The target is a HutD-family protein from Asticcacaulis.

Target sequence: MIRHLAAAGRVAVPWKNGGGVTREIAVFPDGAGMDDFLWRVSMADVTQAGPFSRFDGIDRHLTILAGQLQLDLPDGRHLLNAGDSLAFDGGTPIYGTPLLPVTDLNVMTRRGAFRARVDRTLAGRTEGATLLICTMVTAVHMNGHVFALAPFDALLCDGAYDFTANNALWRIALSAI

Starting binder: SEEENDKETEEALKMMSREKLEAMEKELKKWIKQLRKAGPTEVNKKLIKQMKKQIKIIRKLLK

The predicted pose of the binder on its target:
């Protein structure tokens, strides 16, 4: 199963503190909320400094797609530029400071249920639940089809598919534990 | 190559409706503006250059 998830159709949810906006890309199970998802993938725009919401029992993998984000965690300060990632315990208190306006890719998995791996590639093979996300118009050849993706569109795959793309994709592999 | 990349993009876009091509152009323009705000890094400049080239391909197909 392969689903084309258009970026243009995503619902913007402003943060209560006014410091950003989140758009959900995909969630499992379909229609799950913040208390019962097993995995969730979203993009956020971060424009003001502030604390991140805390999610007990959730592992997070955060990737900077644009801008520069300073993250203060109990273990120290992390400076992330575009292309950089940080994996951390979602229950950890975190303070984020965008030094330049940030767009990030956020992967959340319920600890013990799913594990995420995130990389950037032009070609590969999907494994079970996988998201492929482009950063510009991209042609993806997969399962005998050509998918024309707009910037930040995703392909949500369930199963094993070989693929090639003419521009690099972010690949999010979501494995059941 | 860059030329092969552009040809592959054009071939994939030929199958799209006019409405979808117009929406894709709007998304490219939106992200170019956002990348400019995110700073003048070499990565952002390269992405913007590539996106502008993709807009030219779309406009060619809309003629």
């Amino acid at each position: 199963m392969i689903r084309h998830l258009a970026a243009a159709g995503r619902v913007a949810v402003p943060w209560k503190n006014g410091g950003g906006v989140t758009r959900e890309i995909a969630v499992f199970p379909d229609g799950a909320g913040m208390d019962d998802f097993l995995w969730r993938v979203s993009m956020a725009d971060v424009t003001q400094a502030g604390p991140f919401s805390r999610f007990d029992g959730i592992d997070r993998h955060l990737t900077i797609l644009a801008g520069q984000l300073q993250l203060d965690l109990p273990d120290g300060r992390h400076l992330l530029n575009a292309g950089d990632s940080l994996a951390f315990d979602g229950g950890t208190p975190i303070y984020g400071t965008p030094l330049l306006p940030v767009t990030d890719l956020n992967v959340m998995t319920r600890r013990g249920a799913f594990r995420a791996r995130v990389d950037r590639t032009l070609a590969g093979r999907t494994e079970g639940a996988t998201l492929l996300i482009c950063t510009m118009v991209t042609a993806v050849h997969m399962n005998g089809h050509v998918f024309a993706l707009a910037p930040f569109d995703a392909l949500l795959c369930d199963g094993a598919y070989d693929f090639t793309a003419n521009n690099a994709l972010w690949r999010i592999a979501l494995s059941a534990i | 190559s860059e030329e092969e990349n552009d040809k592959e993009t054009e071939e994939a876009l030929k199958m799209m409706s006019r409405e979808k091509l117009e929406a894709m152009e709007k998304e490219l323009k939106k992200w170019i503006k956002q990348l400019r705000k995110a700073g003048p890094t070499e990565v952002n400049k390269k992405l913007i250059k590539q996106m502008k080239k993709q807009i030219k391909i779309i406009r060619k197909l809309l003629k």

Nothing here is measured: every structure and outcome is a prediction.

Q: What happens to the binder with leucine in place of Thr9, isoleucine in place of Glu27 and leucine in place of Ala38?

A: Computed binding goes down sharply, so the starting design remains the baseline. The binder sits differently, with Leu9 against target Leu122, whereas threonine hydrogen-bonds to target Asn166. Positions 27 and 38 lose their hold on target Ala8 and Ala66.

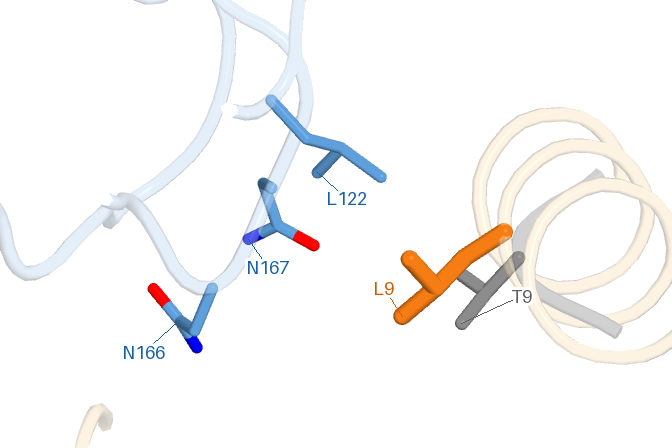
Leucine (orange) in place of Thr9 (gray, overlaid on the new pose), with target Leu122 and Asn166 (blue). Each close-up shows one of several predicted models, with close polar atoms joined by dashes; the text goes by what most predictions agree on, which may be fewer bonds.

Q: What about glutamine in place of both Asn5 and Trp31, with lysine in place of Arg59?

A: This candidate comes out behind in the prediction. Gln5 keeps only part of asparagine's hydrogen bonding, losing target Asn167. Gln31 bonds to the backbone of target Thr135 but gives up tryptophan's packing against target Met43, Thr103 and Pro151. Position 59 makes no lasting contact either way.

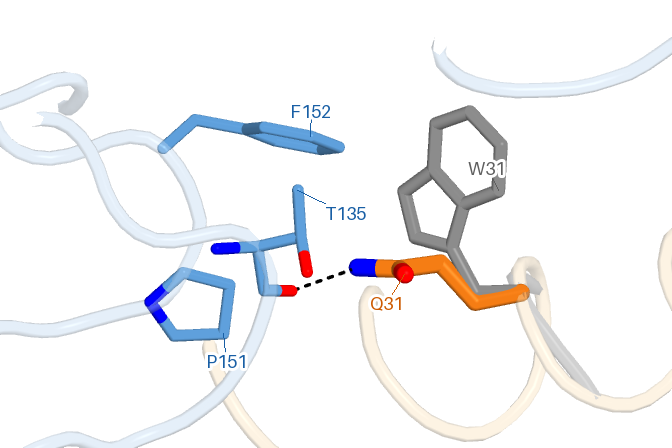
Glutamine in place of Trp31, with target Thr135, Pro151 and Phe152.

Q: How do histidine in place of Asn5, methionine in place of Ala38 and phenylalanine in place of Gly39 fare?

A: They bring a large predicted loss, and the binder cannot be placed reliably. Disturbing Asn5's hydrogen bonds or adding bulk where helix 2 meets the following loop could be responsible.

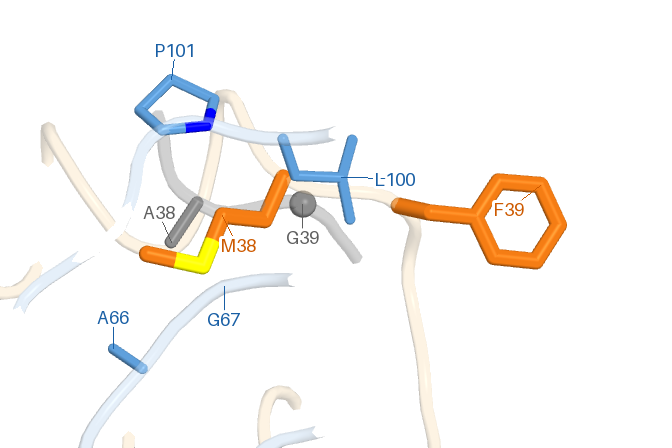
Methionine and phenylalanine in place of Ala38 and Gly39, with target Ala66 and Leu100.

Q: And glutamate in place of Leu13, serine in place of Gln34 and glycine in place of Ala38?

A: These mutations are predicted to diminish binding greatly, leaving the pose uncertain. Leu13 normally rests on target Val137, a hydrophobic partner that probably suits a charge poorly. Glycine may also loosen helix 2.

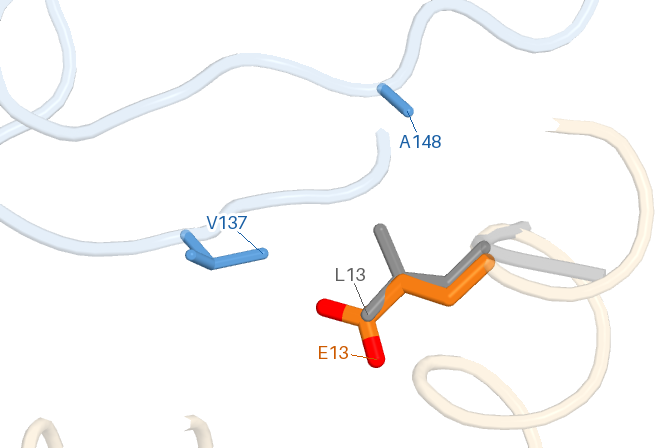
Glutamate in place of Leu13, overlaid on the baseline pose, with target Val137 and Ala148.

Q: What comes of valine in place of Ala12, phenylalanine in place of Met16 and glutamine in place of Trp31?

A: Computed binding goes up, and all three enter the baseline. In a shifted pose, Val12 settles against target Ala139 and Ala148, which alanine only grazes, while Phe16 extends methionine's contact with target Ala148 to Ala150. Gln31 again bonds to the backbone of target Thr135. Fuller cover of these small nonpolar alanines plausibly helps, though no mutation is tested alone.

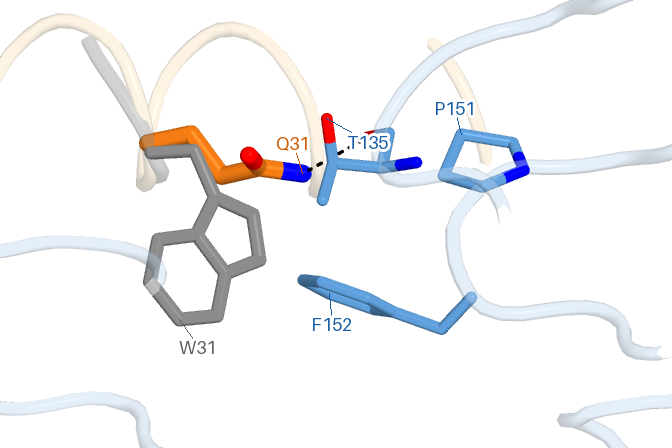
Glutamine in place of Trp31, with target Thr135, Pro151 and Phe152.

Q: What about aspartate in place of Glu8, leucine in place of Asn44 and isoleucine in place of Gln50?

A: The result is a predicted loss. The shorter Asp8 still hydrogen-bonds to target His141 but no longer packs against it, a possible cause. Position 44 still skims target Ala82, and position 50 still meets target Met136.

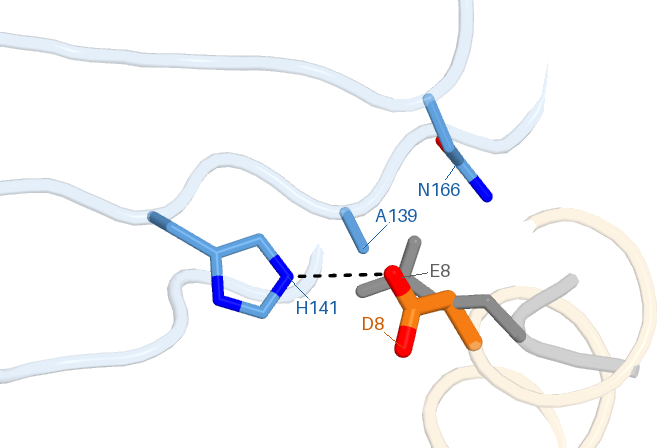
Aspartate in place of Glu8, with target Ala139, His141 and Asn166.

Q: How do glutamine in place of Glu27, isoleucine in place of Ala38 and glutamate in place of Gln54 compare?

A: They come out far behind in the prediction, without a dependable pose. Gln54 hydrogen-bonds to the backbone of target Val137, and glutamate, lacking an amide donor, may be unable to do so. Glu27's fit against target Pro151 and Phe152 may also suffer.

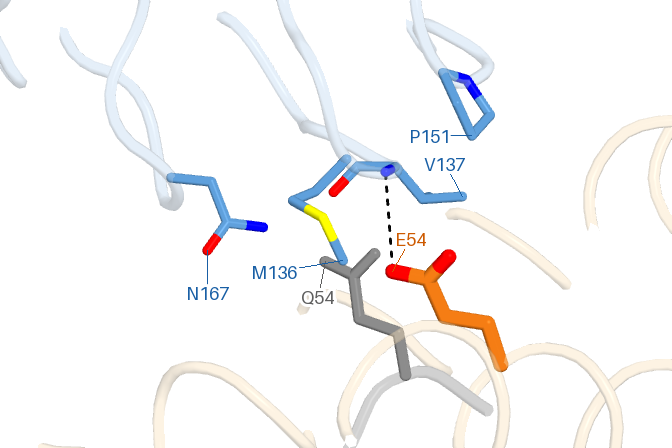
Glutamate in place of Gln54, with target Met136 and Val137.

Q: And aspartate in place of Glu8, lysine in place of Leu13 and tyrosine in place of Met24?

A: Computed binding goes down steeply, and no clear arrangement emerges. Lysine puts a charge where leucine meets target Val137, and tyrosine may be too bulky for methionine's spot against target Ala150 and Pro151.

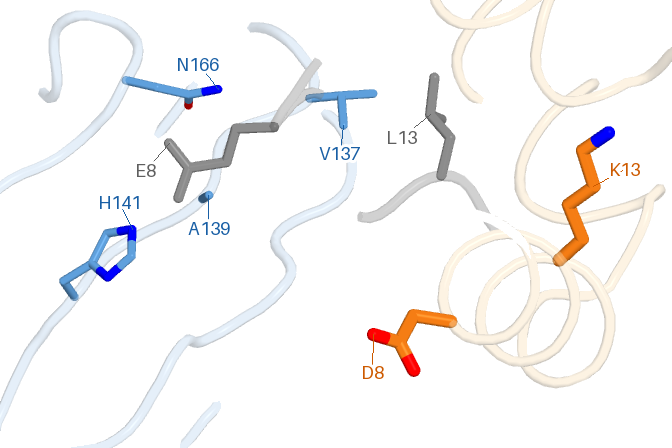
Aspartate and lysine in place of Glu8 and Leu13, overlaid on the baseline pose, with target Val137 and His141.

Q: What follows from leucine in place of Met24, methionine in place of Gln31 and isoleucine in place of Asn44?

A: They are predicted to diminish binding, and the binder docks differently. Leu24 leaves target Ala150 and Pro151, while Met31 moves to target Ala139, His141 and Val146. Glutamine's lost bond to target Thr135 may have helped set the orientation.

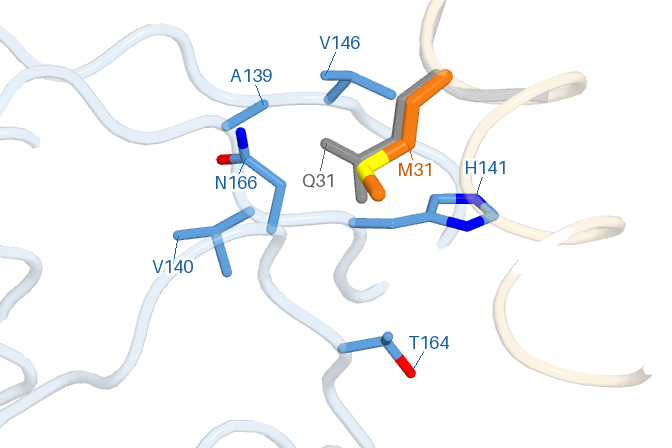
Methionine in place of Gln31, with target Ala139, His141 and Val146.

Q: What about phenylalanine in place of Val12, lysine in place of Leu13 and tyrosine in place of Val43?

A: The predicted loss is large and the pose unresolved. Phenylalanine may overfill valine's space against target Ala139 and Ala148, and position 13 is again charged. Val43 has no stable target contact to lose.

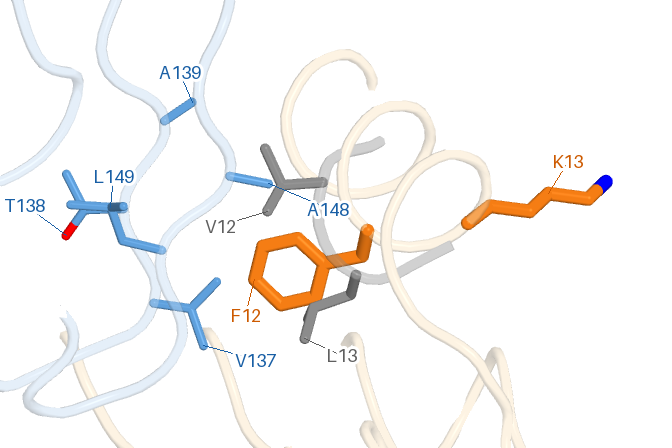
Phenylalanine and lysine in place of Val12 and Leu13, with target Val137, Ala139 and Ala148.

Q: What happens with leucine in place of both Glu8 and Ala38, plus asparagine in place of Lys37?

A: Computed binding goes far down. Leu8 touches target His141 but cannot hydrogen-bond to it, and loses target Ala139. Asn37 keeps the contact with target Leu100, and Leu38 packs more closely against target Gly67 and Leu100, so position 8 seems the likelier cause.

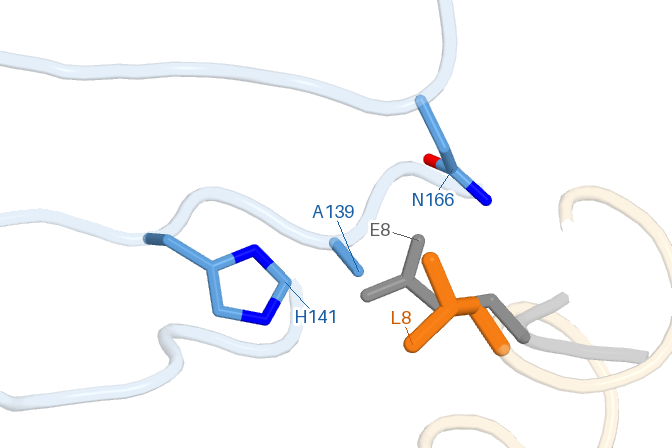
Leucine in place of Glu8, with target Ala139, His141 and Asn166.

Q: And alanine in place of both Met24 and Leu47, with methionine in place of Gln34?

A: This candidate is predicted to boost binding and becomes the baseline. Met34 keeps target Ala66 and trades a hydrogen bond to the backbone of target Pro101 for nonpolar contact with Val102. Ala24 retains target Pro151, and position 47 stays marginal. The smaller side chains may let the binder settle closer, since Val12 and Phe16 now reach target Val137.

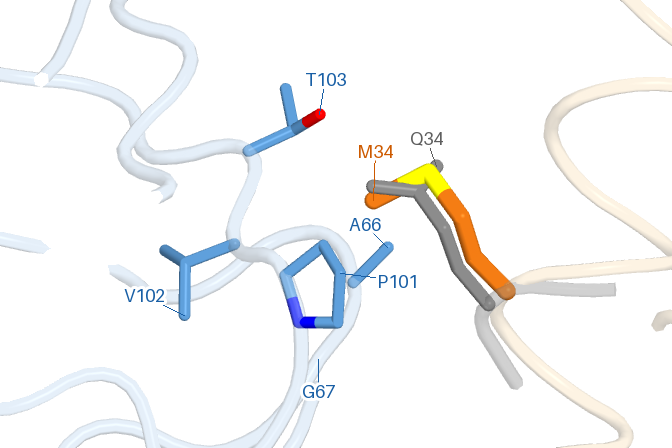
Methionine in place of Gln34, with target Ala66, Pro101 and Val102.

Q: How do aspartate in place of Glu8, glutamate in place of Thr9 and arginine in place of Met15 fare?

A: They come out behind in the prediction. Asp8 loses packing against target Ala139 and His141, and position 9 switches its hydrogen bond from target Asn166 to Asn167. Arg15 exchanges contact with target Ala148 for a bond to the backbone of target Val146. Binder Asn5 also loses a backbone bond, and the new links apparently do not compensate.

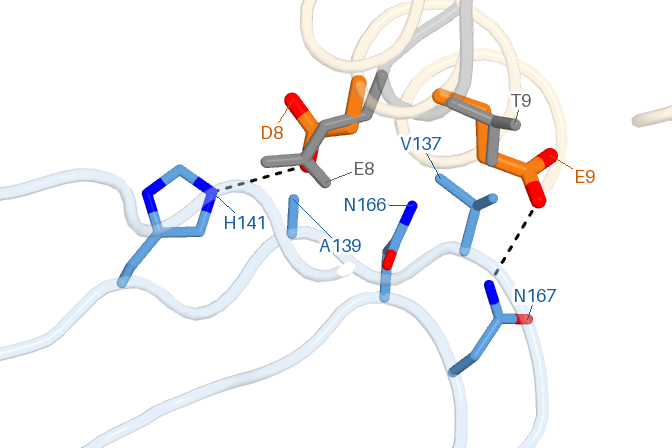
Aspartate and glutamate in place of Glu8 and Thr9, with target His141, Asn166 and Asn167.

Q: What comes of alanine in place of Glu8, lysine in place of Ala24 and phenylalanine in place of Leu28?

A: There is a large predicted loss, with no trustworthy placement. Alanine cannot keep the bond to target His141, and the two larger residues may crowd target Pro151.

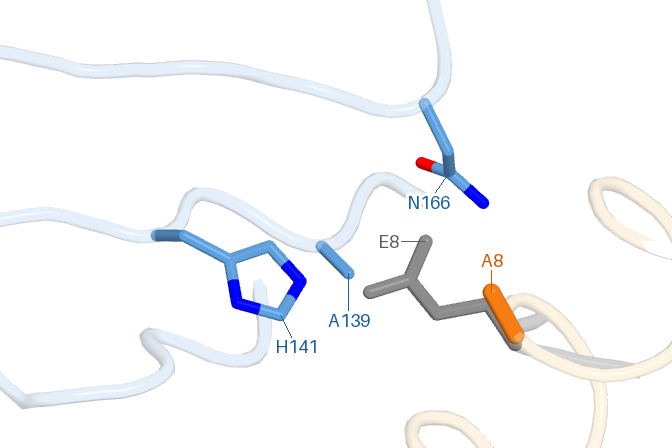
Alanine in place of Glu8, overlaid on the baseline pose, with target Ala139, His141 and Asn166.

Q: What about proline in place of Glu8, tyrosine in place of Phe16 and glycine in place of Lys37?

A: Computed binding goes down heavily, although Tyr16 gains hydrogen bonds to the target backbone at Leu149 and Ala150. It loses phenylalanine's packing against target Val137 and Ala148, while Pro8 drops target His141. Proline and glycine may also destabilize their helices.

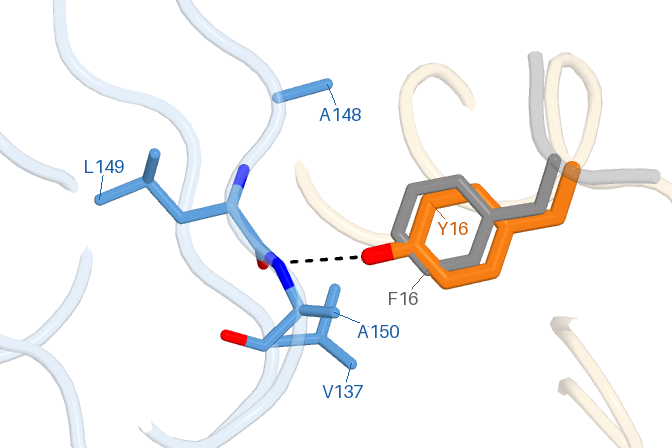
Tyrosine in place of Phe16, with target Val137, Ala148, Leu149 and Ala150.

Q: And tryptophan in place of Met15, glycine in place of Ala24 and glutamate in place of Gln54?

A: This candidate comes out far behind in the prediction, its pose in doubt. Glutamate again threatens the bond to target Val137, though bulk beside target Ala148 or a looser helix 2 could also contribute.

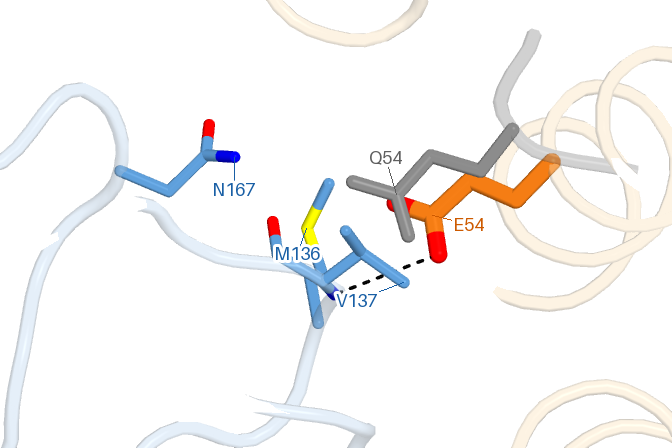
Glutamate in place of Gln54, with target Met136, Val137 and Asn167.

Q: Which design is best overall?

A: The one carrying Val12, Phe16, Ala24, Gln31, Met34 and Ala47, which comes out ahead of the start in the prediction and has a confidently modelled interface.

Final sequence: SEEENDKETEEVLKMFSREKLEAAEKELKKQIKMLRKAGPTEVNKKAIKQMKKQIKIIRKLLK

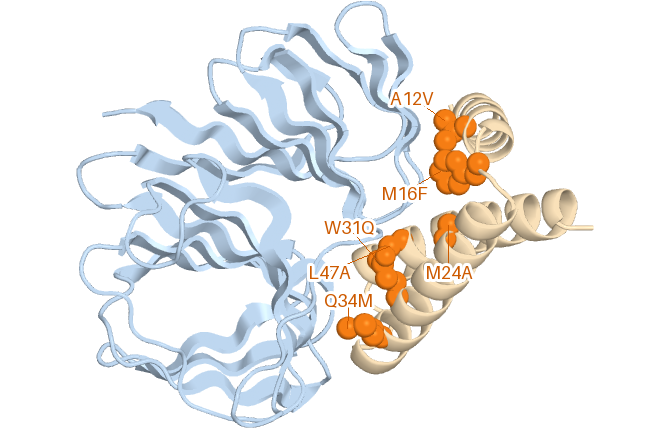
The final complex, with the target pale blue, the binder pale orange and the mutated side chains as orange spheres.

Q: What does this target want from a binder?

A: The predictions favor nonpolar cover of target Val137, Ala139, Ala148 and Ala150 by binder Val12, Leu13, Met15 and Phe16. Along helix 2, small Ala24 joins Glu27 and Leu28 at target Pro151, and hydrophobic Met34 meets target Ala66 and Val102. Binder Gln50 and Met51 lie against target Met136.

They also favor specific hydrogen bonds: Asn5 and Thr9 to target Asn166, the long Glu8 to target His141, and neutral Gln31 and Gln54 to the target backbone at Thr135 and Val137.

They disfavor a charge at binder position 13, glutamate at 54, a shorter or nonpolar residue at 8, and replacing Ala38. Because these mutations always come with others, each preference is an inference.